# Designing a minibinder for a lipoprotein-sorting protein

The target is an outer membrane lipoprotein-sorting protein from Blastocatellia.

Target sequence: MRLSNAPKYFLFGAFLLISTAACGSSGNGSNSPPASIPEPPRSIPFATKEPDVYSAGLVVITGGSERKFAIVRDNTRLRIDFEVGTPAHRVFIRTSELYLVDPLNKRFADISGADDPYFGPEFVMDLANQLLTAKIYSDFEDIGTRDGLLVFRTVLNGSTTSEVLVLFDKLLGMPVRQEFYSVEAENRTMMYAVELRDFSTSIDAAAFEIPKDFRRVSRRELEQ

Starting binder: MSKEKIEEKKYIVEQLGEILNELRYLKSQGNLSEKEEKSIFKLMMYAFALAFDLQDEIKEEEK

This is the structural model for those sequences.
């Protein structure tokens, strides 16, 4: 009998990655035309890297809830929208300065040199980079397609079983979803998923600007 | 839930953020084997999962 509520408040101490089973299946390879050229051997279609210039929605999906972020990146310039679609919506903007923007009340503050709140911009970018920077692991398995996406599976350790599914969009040439599973006996439980939405390499430079009718306030006033 | 319990959960979320910062640092060193990378990945996965669950609990309890 499995308890599905392992201690939620602490990391488990035992983790050891020993990957000894690699079971390859055929790649996704039957959609090529019956053309005049030979089909190349199927392979995992990544290593990929987070693009230097893009915009996208980023959604974290847990037990019936979603957390919505939006990202605009233009090399060193960065915009992250937090809690999109809620009254708590906030915008982080990094250019030569660091701003936190309250779009609902048309206020903003300079946050340069402040202590960063946990799960701030770096947290969102960790999730985005983890999704968009695909690496080839020796145990990746092509397990077919789901909703027109190529699905690849890897195992994270050998003492307890955790799995990651990477869902790859052939048209975009990148991962667009990761699903994280705890596996016990024959049961798989999704711990969370991260999903990319509305990806584009065409960005609006105005995204990094604070509209002129916004009022500058102190950091403390904004964080209330 | 009491205000004290909510603040305790917020503190734990902050600690998970520190753990994620340290794991990011280790990952950024660029000298990890595949086994080490997958260990870091798993630790980050658990830290994210726990943090998300706690944040959901906090939001529900603050309603």
């Amino acid at each position: 009998m499995r308890l599905s509520n392992a201690p939620k408040y602490f990391l488990f101490g035992a983790f050891l990655l020993i990957s000894t089973a690699a079971c390859g299946s055929s790649g996704n390879g039957s959609n090529s035309p019956p053309a005049s050229i030979p089909e190349p051997p199927r392979s995992i279609p990544f290593a990929t890297k987070e693009p230097d210039v893009y915009s996208a929605g980023l959604v974290v999906i847990t037990g019936g809830s979603e957390r919505k972020f939006a990202i605009v990146r233009d090399n060193t310039r960065l915009r992250i929208d937090f809690e999109v679609g809620t009254p708590a919506h906030r915008v982080f903007i990094r250019t030569s300065e660091l701003y936190l923007v309250d779009p609902l009340n048309k206020r903003f503050a300079d946050i340069s040199g402040a202590d960063d709140p946990y799960f701030g911009p770096e947290f969102v970018m960790d999730l985005a980079n983890q999704l968009l920077t695909a690496k080839i692991y020796s145990d990746f398995e092509d397990i077919g397609t789901r909703d027109g996406l190529l699905v690849f599976r890897t195992v994270l350790n050998g003492s307890t079983t955790s799995e990651v599914l990477v869902l790859f969009d052939k048209l975009l040439g990148m991962p667009v979803r990761q699903e994280f599973y705890s596996v016990e006996a024959e049961n798989r439980t999704m711990m969370y998923a991260v999903e990319l939405r509305d990806f584009s390499t065409s960005i609006d430079a105005a995204a990094f600007e604070i509209p002129k009718d916004f009022r500058r306030v102190s950091r403390r006033e904004l964080e209330q | 839930m009491s205000k004290e319990k909510i603040e305790e959960k917020k503190y734990i979320v902050e600690q998970l953020g520190e753990i994620l910062n340290e794991l990011r640092y280790l990952k950024s060193q660029g000298n990890l084997s595949e086994k080490e990378e997958k260990s870091i990945f798993k630790l980050m996965m658990y830290a994210f999962a726990l943090a998300f669950d706690l944040q959901d609990e906090i939001k529900e309890e603050e309603k």

Every structure and outcome described here is computed; none is measured.

## Trial 1

S39→G + M45→K is predicted to diminish binding greatly, so the starting design remains the incumbent. The variant cannot be placed reliably on the target. In the incumbent's second helix, S39 has no lasting partner, while M45 rests on target F180 and Y192. Burying a charge against those rings may be costly, and glycine may also loosen the helix.

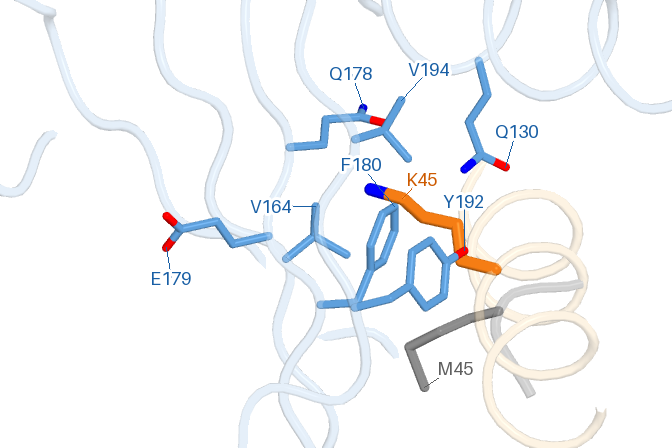
M45→K laid onto the incumbent's pose near target F180 and Y192, with the old side chain gray, the new one orange and target residues blue. Only one of the repeated predictions is pictured each time, with dashes for its possible hydrogen bonds; the text follows the consensus of the predictions, so the two can differ.

## Trial 2

F41→Y + A49→G leaves predicted binding about level, and the incumbent stays. In the second helix, the binder's Y41 keeps target L156 and V164, exchanges Q130 for F180, and hydrogen-bonds to Q178. Lacking alanine's methyl group, binder G49 only grazes target M191 and Y192. The effects may be small or may cancel.

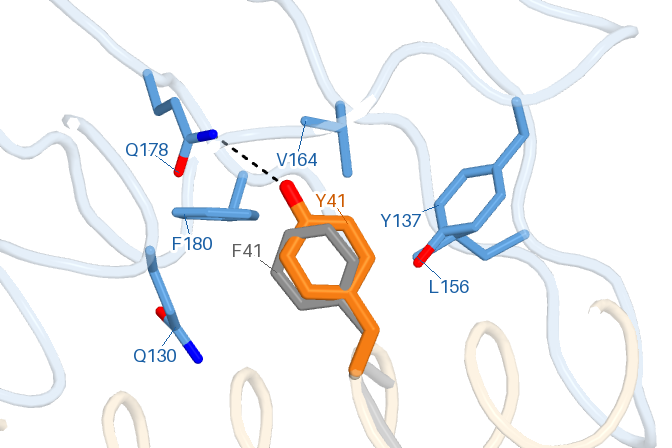
F41→Y near target L156, Q178 and F180, with the old binder laid onto the new pose.

## Trial 3

With V13→I + Q55→E, predicted binding hardly changes, and neither is kept. In the first helix, isoleucine meets target F119 as valine does. In the second, binder E55 turns a hydrogen bond with target R67 into a salt bridge, but repulsion from nearby target E83 may offset that attraction.

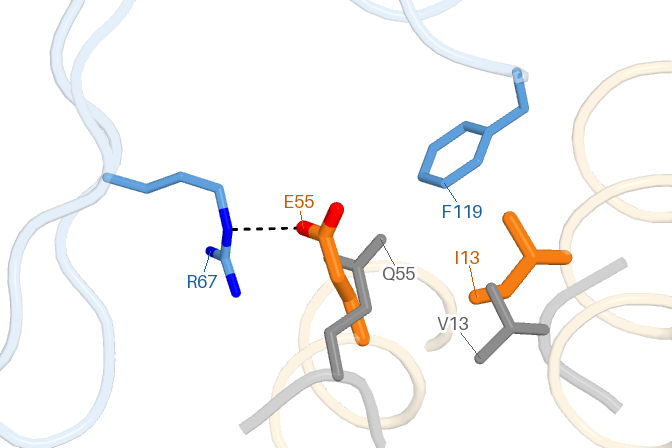
Q55→E and V13→I with target R67 and F119.

## Trial 4

A47→M + L50→I + A51→L is predicted to diminish binding and is dropped. None of these new second-helix side chains engages the target steadily, and binder A51's contact with target F119 disappears. Farther away, hydrogen bonds to the target backbone at S138 and V155 are lost, suggesting that the added bulk disturbs the fit.

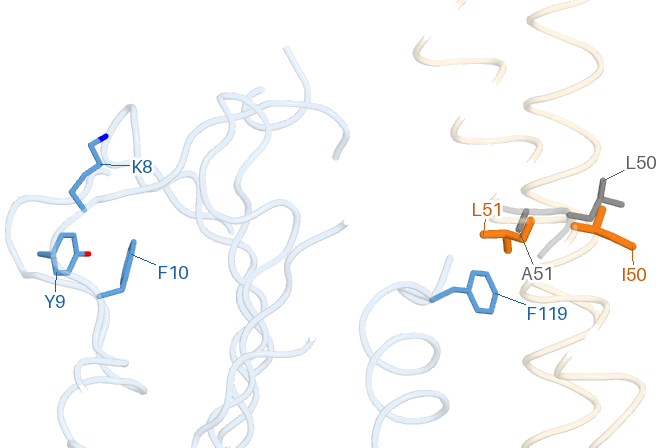
A51→L and L50→I with target K8, Y9, F10 and F119.

## Trial 5

E14→Q + A49→I + F52→Y diminishes predicted binding, so the incumbent stands. Binder F52 occupies a largely nonpolar site that includes target V60, F123, L127 and Y192. In the shifted variant, binder I49 takes part of that site, while Y52 lies against target R67, F69 and E83. Crowding by isoleucine or the cost of burying a hydroxyl could explain the move. Binder position 14 loses only a glancing contact with target Y118.

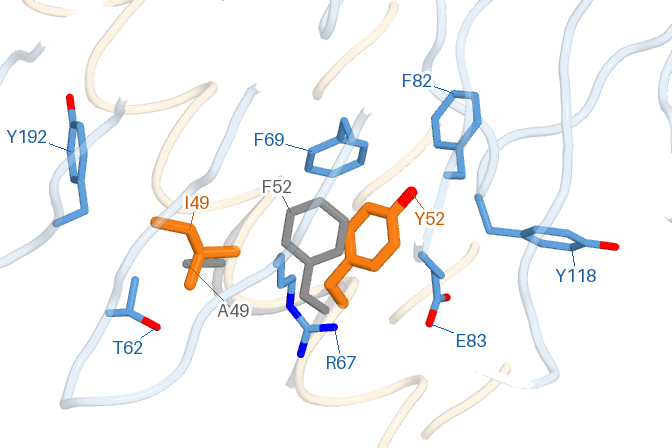
F52→Y and A49→I near target R67, F69 and Y192, with the old binder laid onto the new pose.

## Trial 6

E18→Q + F41→P has little effect on predicted binding and is not adopted. Binder Q18, in the first helix, still meets target Y118. The binder shifts, and position 41 trades target Q130, L156 and V164 for I136 and Y137. Proline usually disrupts helices, and the contacts do not fully explain its tolerance here.

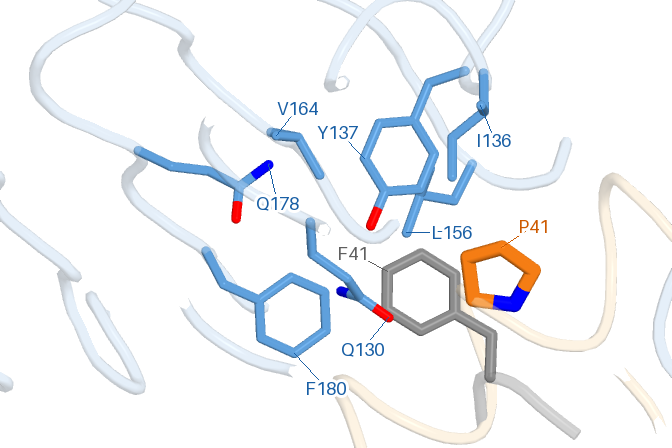
F41→P among target Q130, I136, Y137 and L156.

## Trial 7

R24→Q + Y46→R is predicted to diminish binding sharply and is discarded. No dependable pose emerges. In the incumbent, first-helix R24 forms a salt bridge with target D126, while second-helix Y46 hydrogen-bonds to target S162 and lies against M191. Losing the charge pair, substituting a charge for the ring, or both could be responsible.

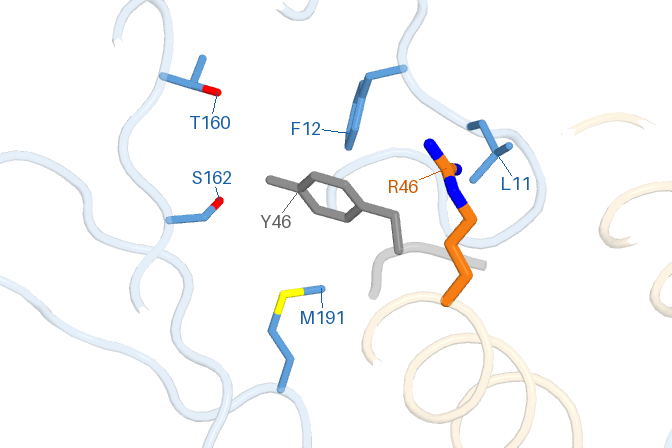
Y46→R laid onto the incumbent's pose near target T160, S162 and M191.

## Trial 8

K10→R + K42→Q + M45→S is predicted to boost binding, and this variant becomes the incumbent. Binder K42 hydrogen-bonds to target N157 and T160; glutamine instead bonds to S162 and the backbone of L156, G158 and T160. Its amide both donates and accepts hydrogen bonds, which plausibly suits exposed backbone.

Binder S45 preserves methionine's contacts with target F180 and Y192 and adds hydrogen bonds to Q130 and Y192. A small, neutral hydroxyl may fit where the lysine of trial 1 does not. Binder position 10 has no steady partner either way, although no replacement is tested alone.

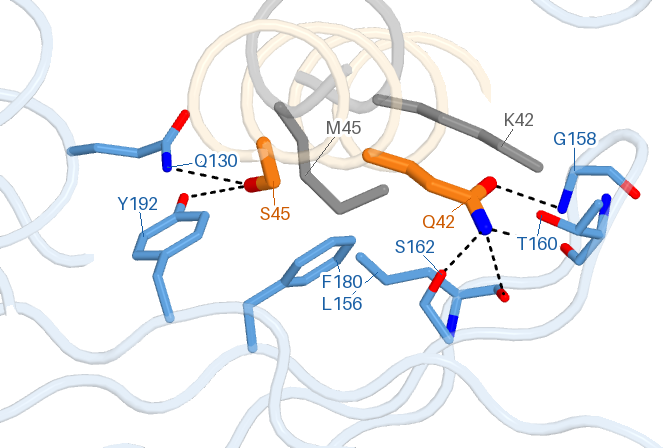
K42→Q and M45→S with target Q130, L156, G158, T160, S162 and Y192.

## Trial 9

K38→R + A49→G boosts predicted binding, and both replacements pass into the incumbent. As the pose adjusts, second-helix position 38 gives up its salt bridge to target D139 and contacts with Y137 and T154. Arginine retains target L156 and the V155 backbone hydrogen bond, and joins binder F41 against target I136. Binder G49 again only brushes target M191 and Y192. The helix may sit better overall, but the two contributions cannot be separated.

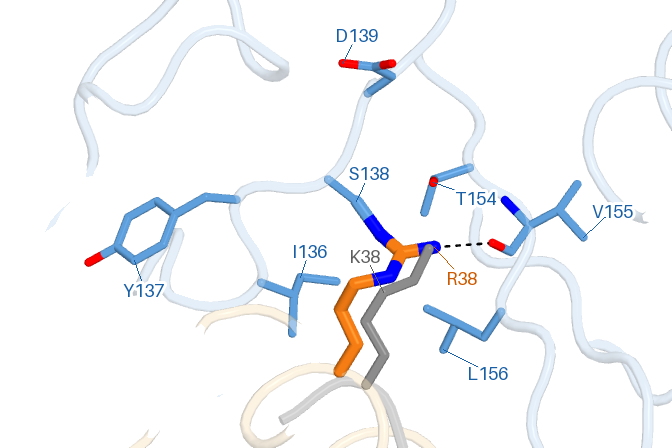
K38→R with target I136, D139, V155 and L156.

## Trial 10

After V13→I + Y46→S, predicted binding is much the same, and the incumbent holds. Binder I13 scarcely reaches target F119. Serine forfeits tyrosine's hydrogen bond to target T160 and its packing against F180, S182 and M191, suggesting that these contacts are dispensable.

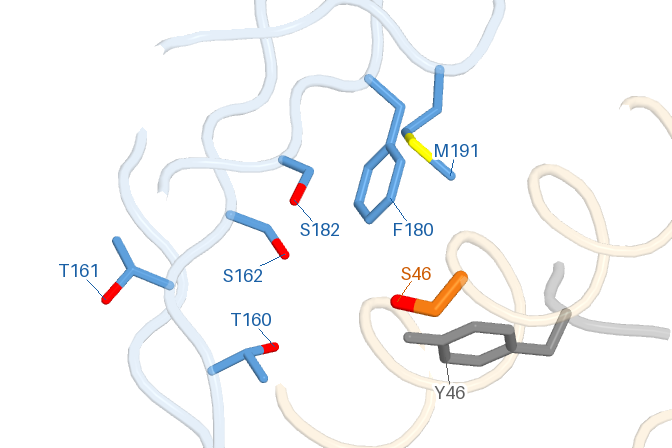
Y46→S with target T160, F180, S182 and M191.

## Trial 11

L20→K + R24→P greatly diminishes predicted binding and is rejected. In the first helix, binder L20 covers target F119 and F123. Lysine keeps F123 and takes over the salt bridge to target D126, while proline makes no stable contact and the binder moves. The substitute bridge apparently cannot compensate for lost packing or a distorted helix.

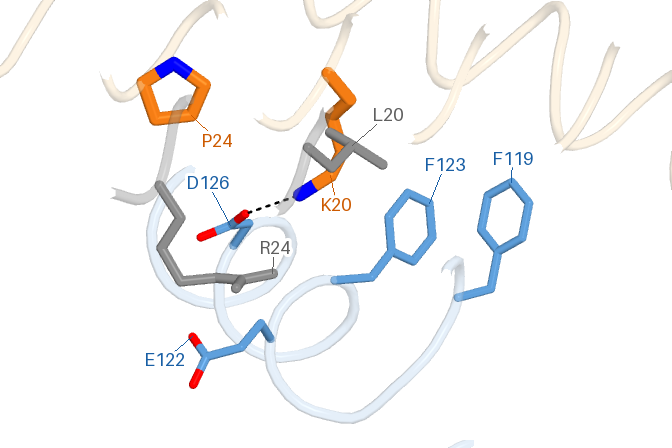
L20→K and R24→P with target F119, E122, F123 and D126.

## Trial 12

G17→D + R24→D is predicted to diminish binding severely, leaving the incumbent in place. At binder position 24, attraction to target D126 becomes a close approach of two negative charges. Binder position 17, which only skims target F123 as glycine, now sets a carboxylate against F119. Both changes look unfavorable.

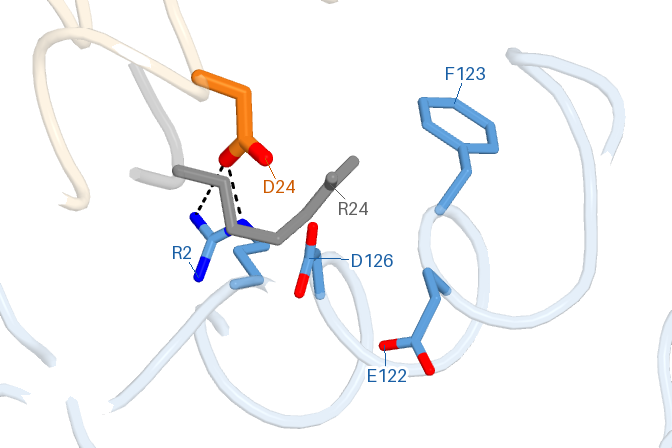
R24→D with target E122, F123 and D126.

## Trial 13

L20→K + R38→G + D56→N diminishes predicted binding by a wide margin, and none is retained. Binder K20 still meets target F119 and F123, but G38 loses arginine's packing and backbone hydrogen bond. Late in the second helix, binder N56 loses aspartate's salt bridge to target R67 and hydrogen bonds to T62 and S65. The pose shifts and binder Q42 releases the target backbone, so the damage is probably distributed.

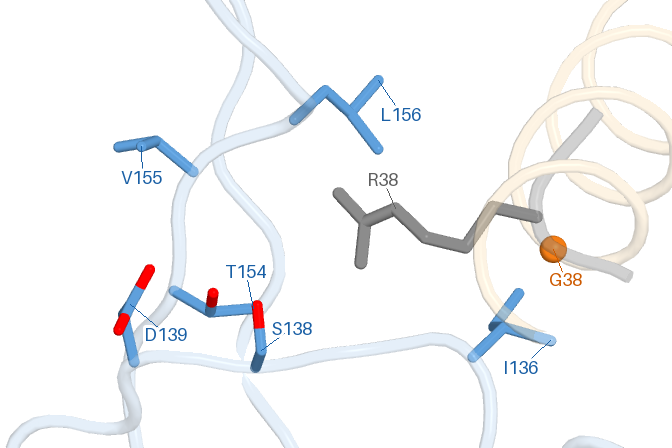
R38→G with target I136, V155 and L156.

## Trial 14

R10→Q + Y46→W leaves predicted binding essentially unchanged, and the incumbent continues. Binder position 10 remains without a steady partner. Tryptophan reproduces tyrosine's contacts and adds a hydrogen bond to target S162. Together with trial 10, this suggests that binder position 46 accepts very different sizes.

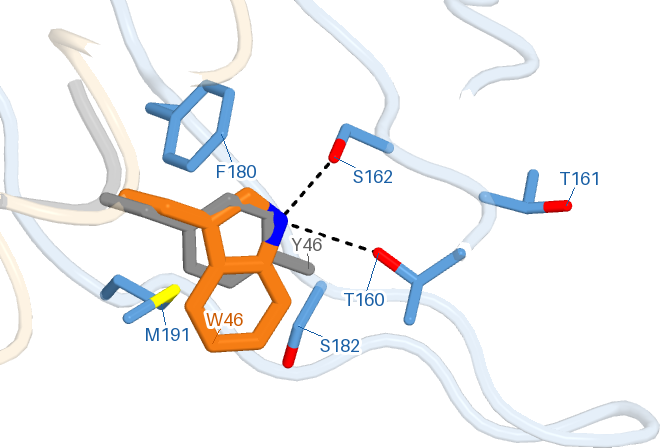
Y46→W with target T160, S162, F180 and M191.

## Trial 15

With L20→W + R24→D, predicted binding diminishes steeply, and the pair is dropped. The variant has no trustworthy pose. Aspartate would presumably repel target D126, as in trial 12, and tryptophan may overfill leucine's place against target F119 and F123.

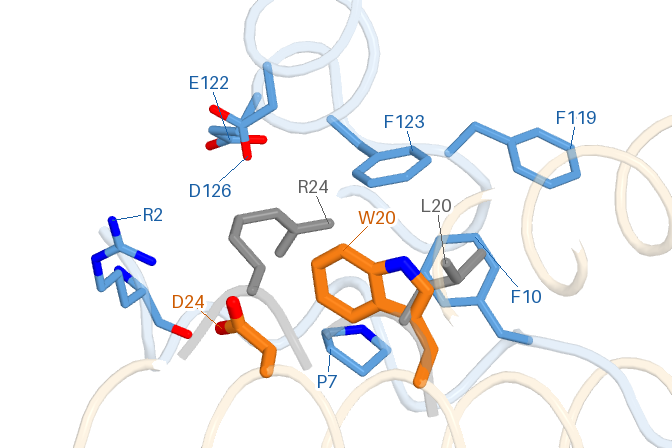
L20→W and R24→D with target F119, E122, F123 and D126.

## Trial 16

V13→M + F41→L + L50→F is predicted to diminish binding greatly and is not kept. Binder M13 still meets target F119, but L41 holds only target Q130, losing I136, L156 and V164. Binder position 50 switches from target M191 to F12. The binder shifts, breaking hydrogen bonds to the target backbone at V155 and L156. Since proline is tolerated at binder position 41, losing that ring is an incomplete explanation.

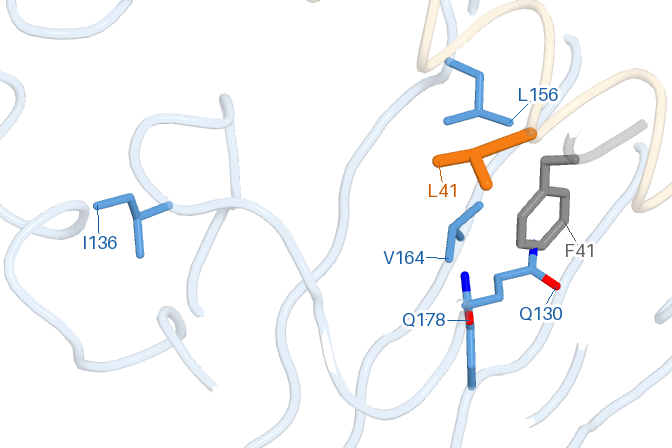
F41→L with target Q130, I136, L156 and V164.

## What this target wants from a binder

The best design is the incumbent from trial 9, carrying K10→R + K38→R + K42→Q + M45→S + A49→G. It is predicted to bind better than the start, with a confidently modelled interface.

Final binder: MSKEKIEEKRYIVEQLGEILNELRYLKSQGNLSEKEERSIFQLMSYAFGLAFDLQDEIKEEEK

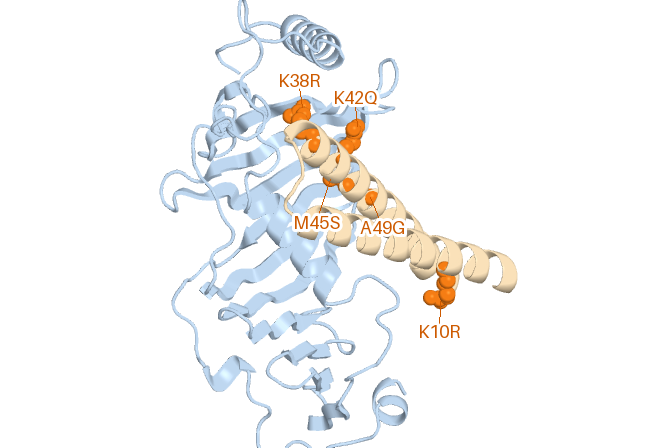
The final complex, with the target pale blue, the binder pale orange and side chains that differ from the start as orange spheres.

Because replacements always come in groups, preferences at single positions are inferences. On the binder's first helix, the predictions favor a medium-sized nonpolar residue at 20 against target F119 and F123, and arginine at 24 opposite target D126. Every variant altering either fares much worse.

On the second helix, they favor arginine at 38 and a neutral amide at 42 to engage the target backbone between V155 and T160, plus a small hydroxyl at 45 for target Q130 and Y192. Binder F48, which is never varied, and F52 supply aromatic packing around target L127 and Y192, while binder D56 pairs with target R67. Binder positions 10, 13 and 46 appear more flexible, and 41 gives mixed results.

The predictions argue against acidic residues facing target D126, lysine at binder position 45, extra bulk at 49 or 51, and combinations that break the hydrogen bonds to the target backbone.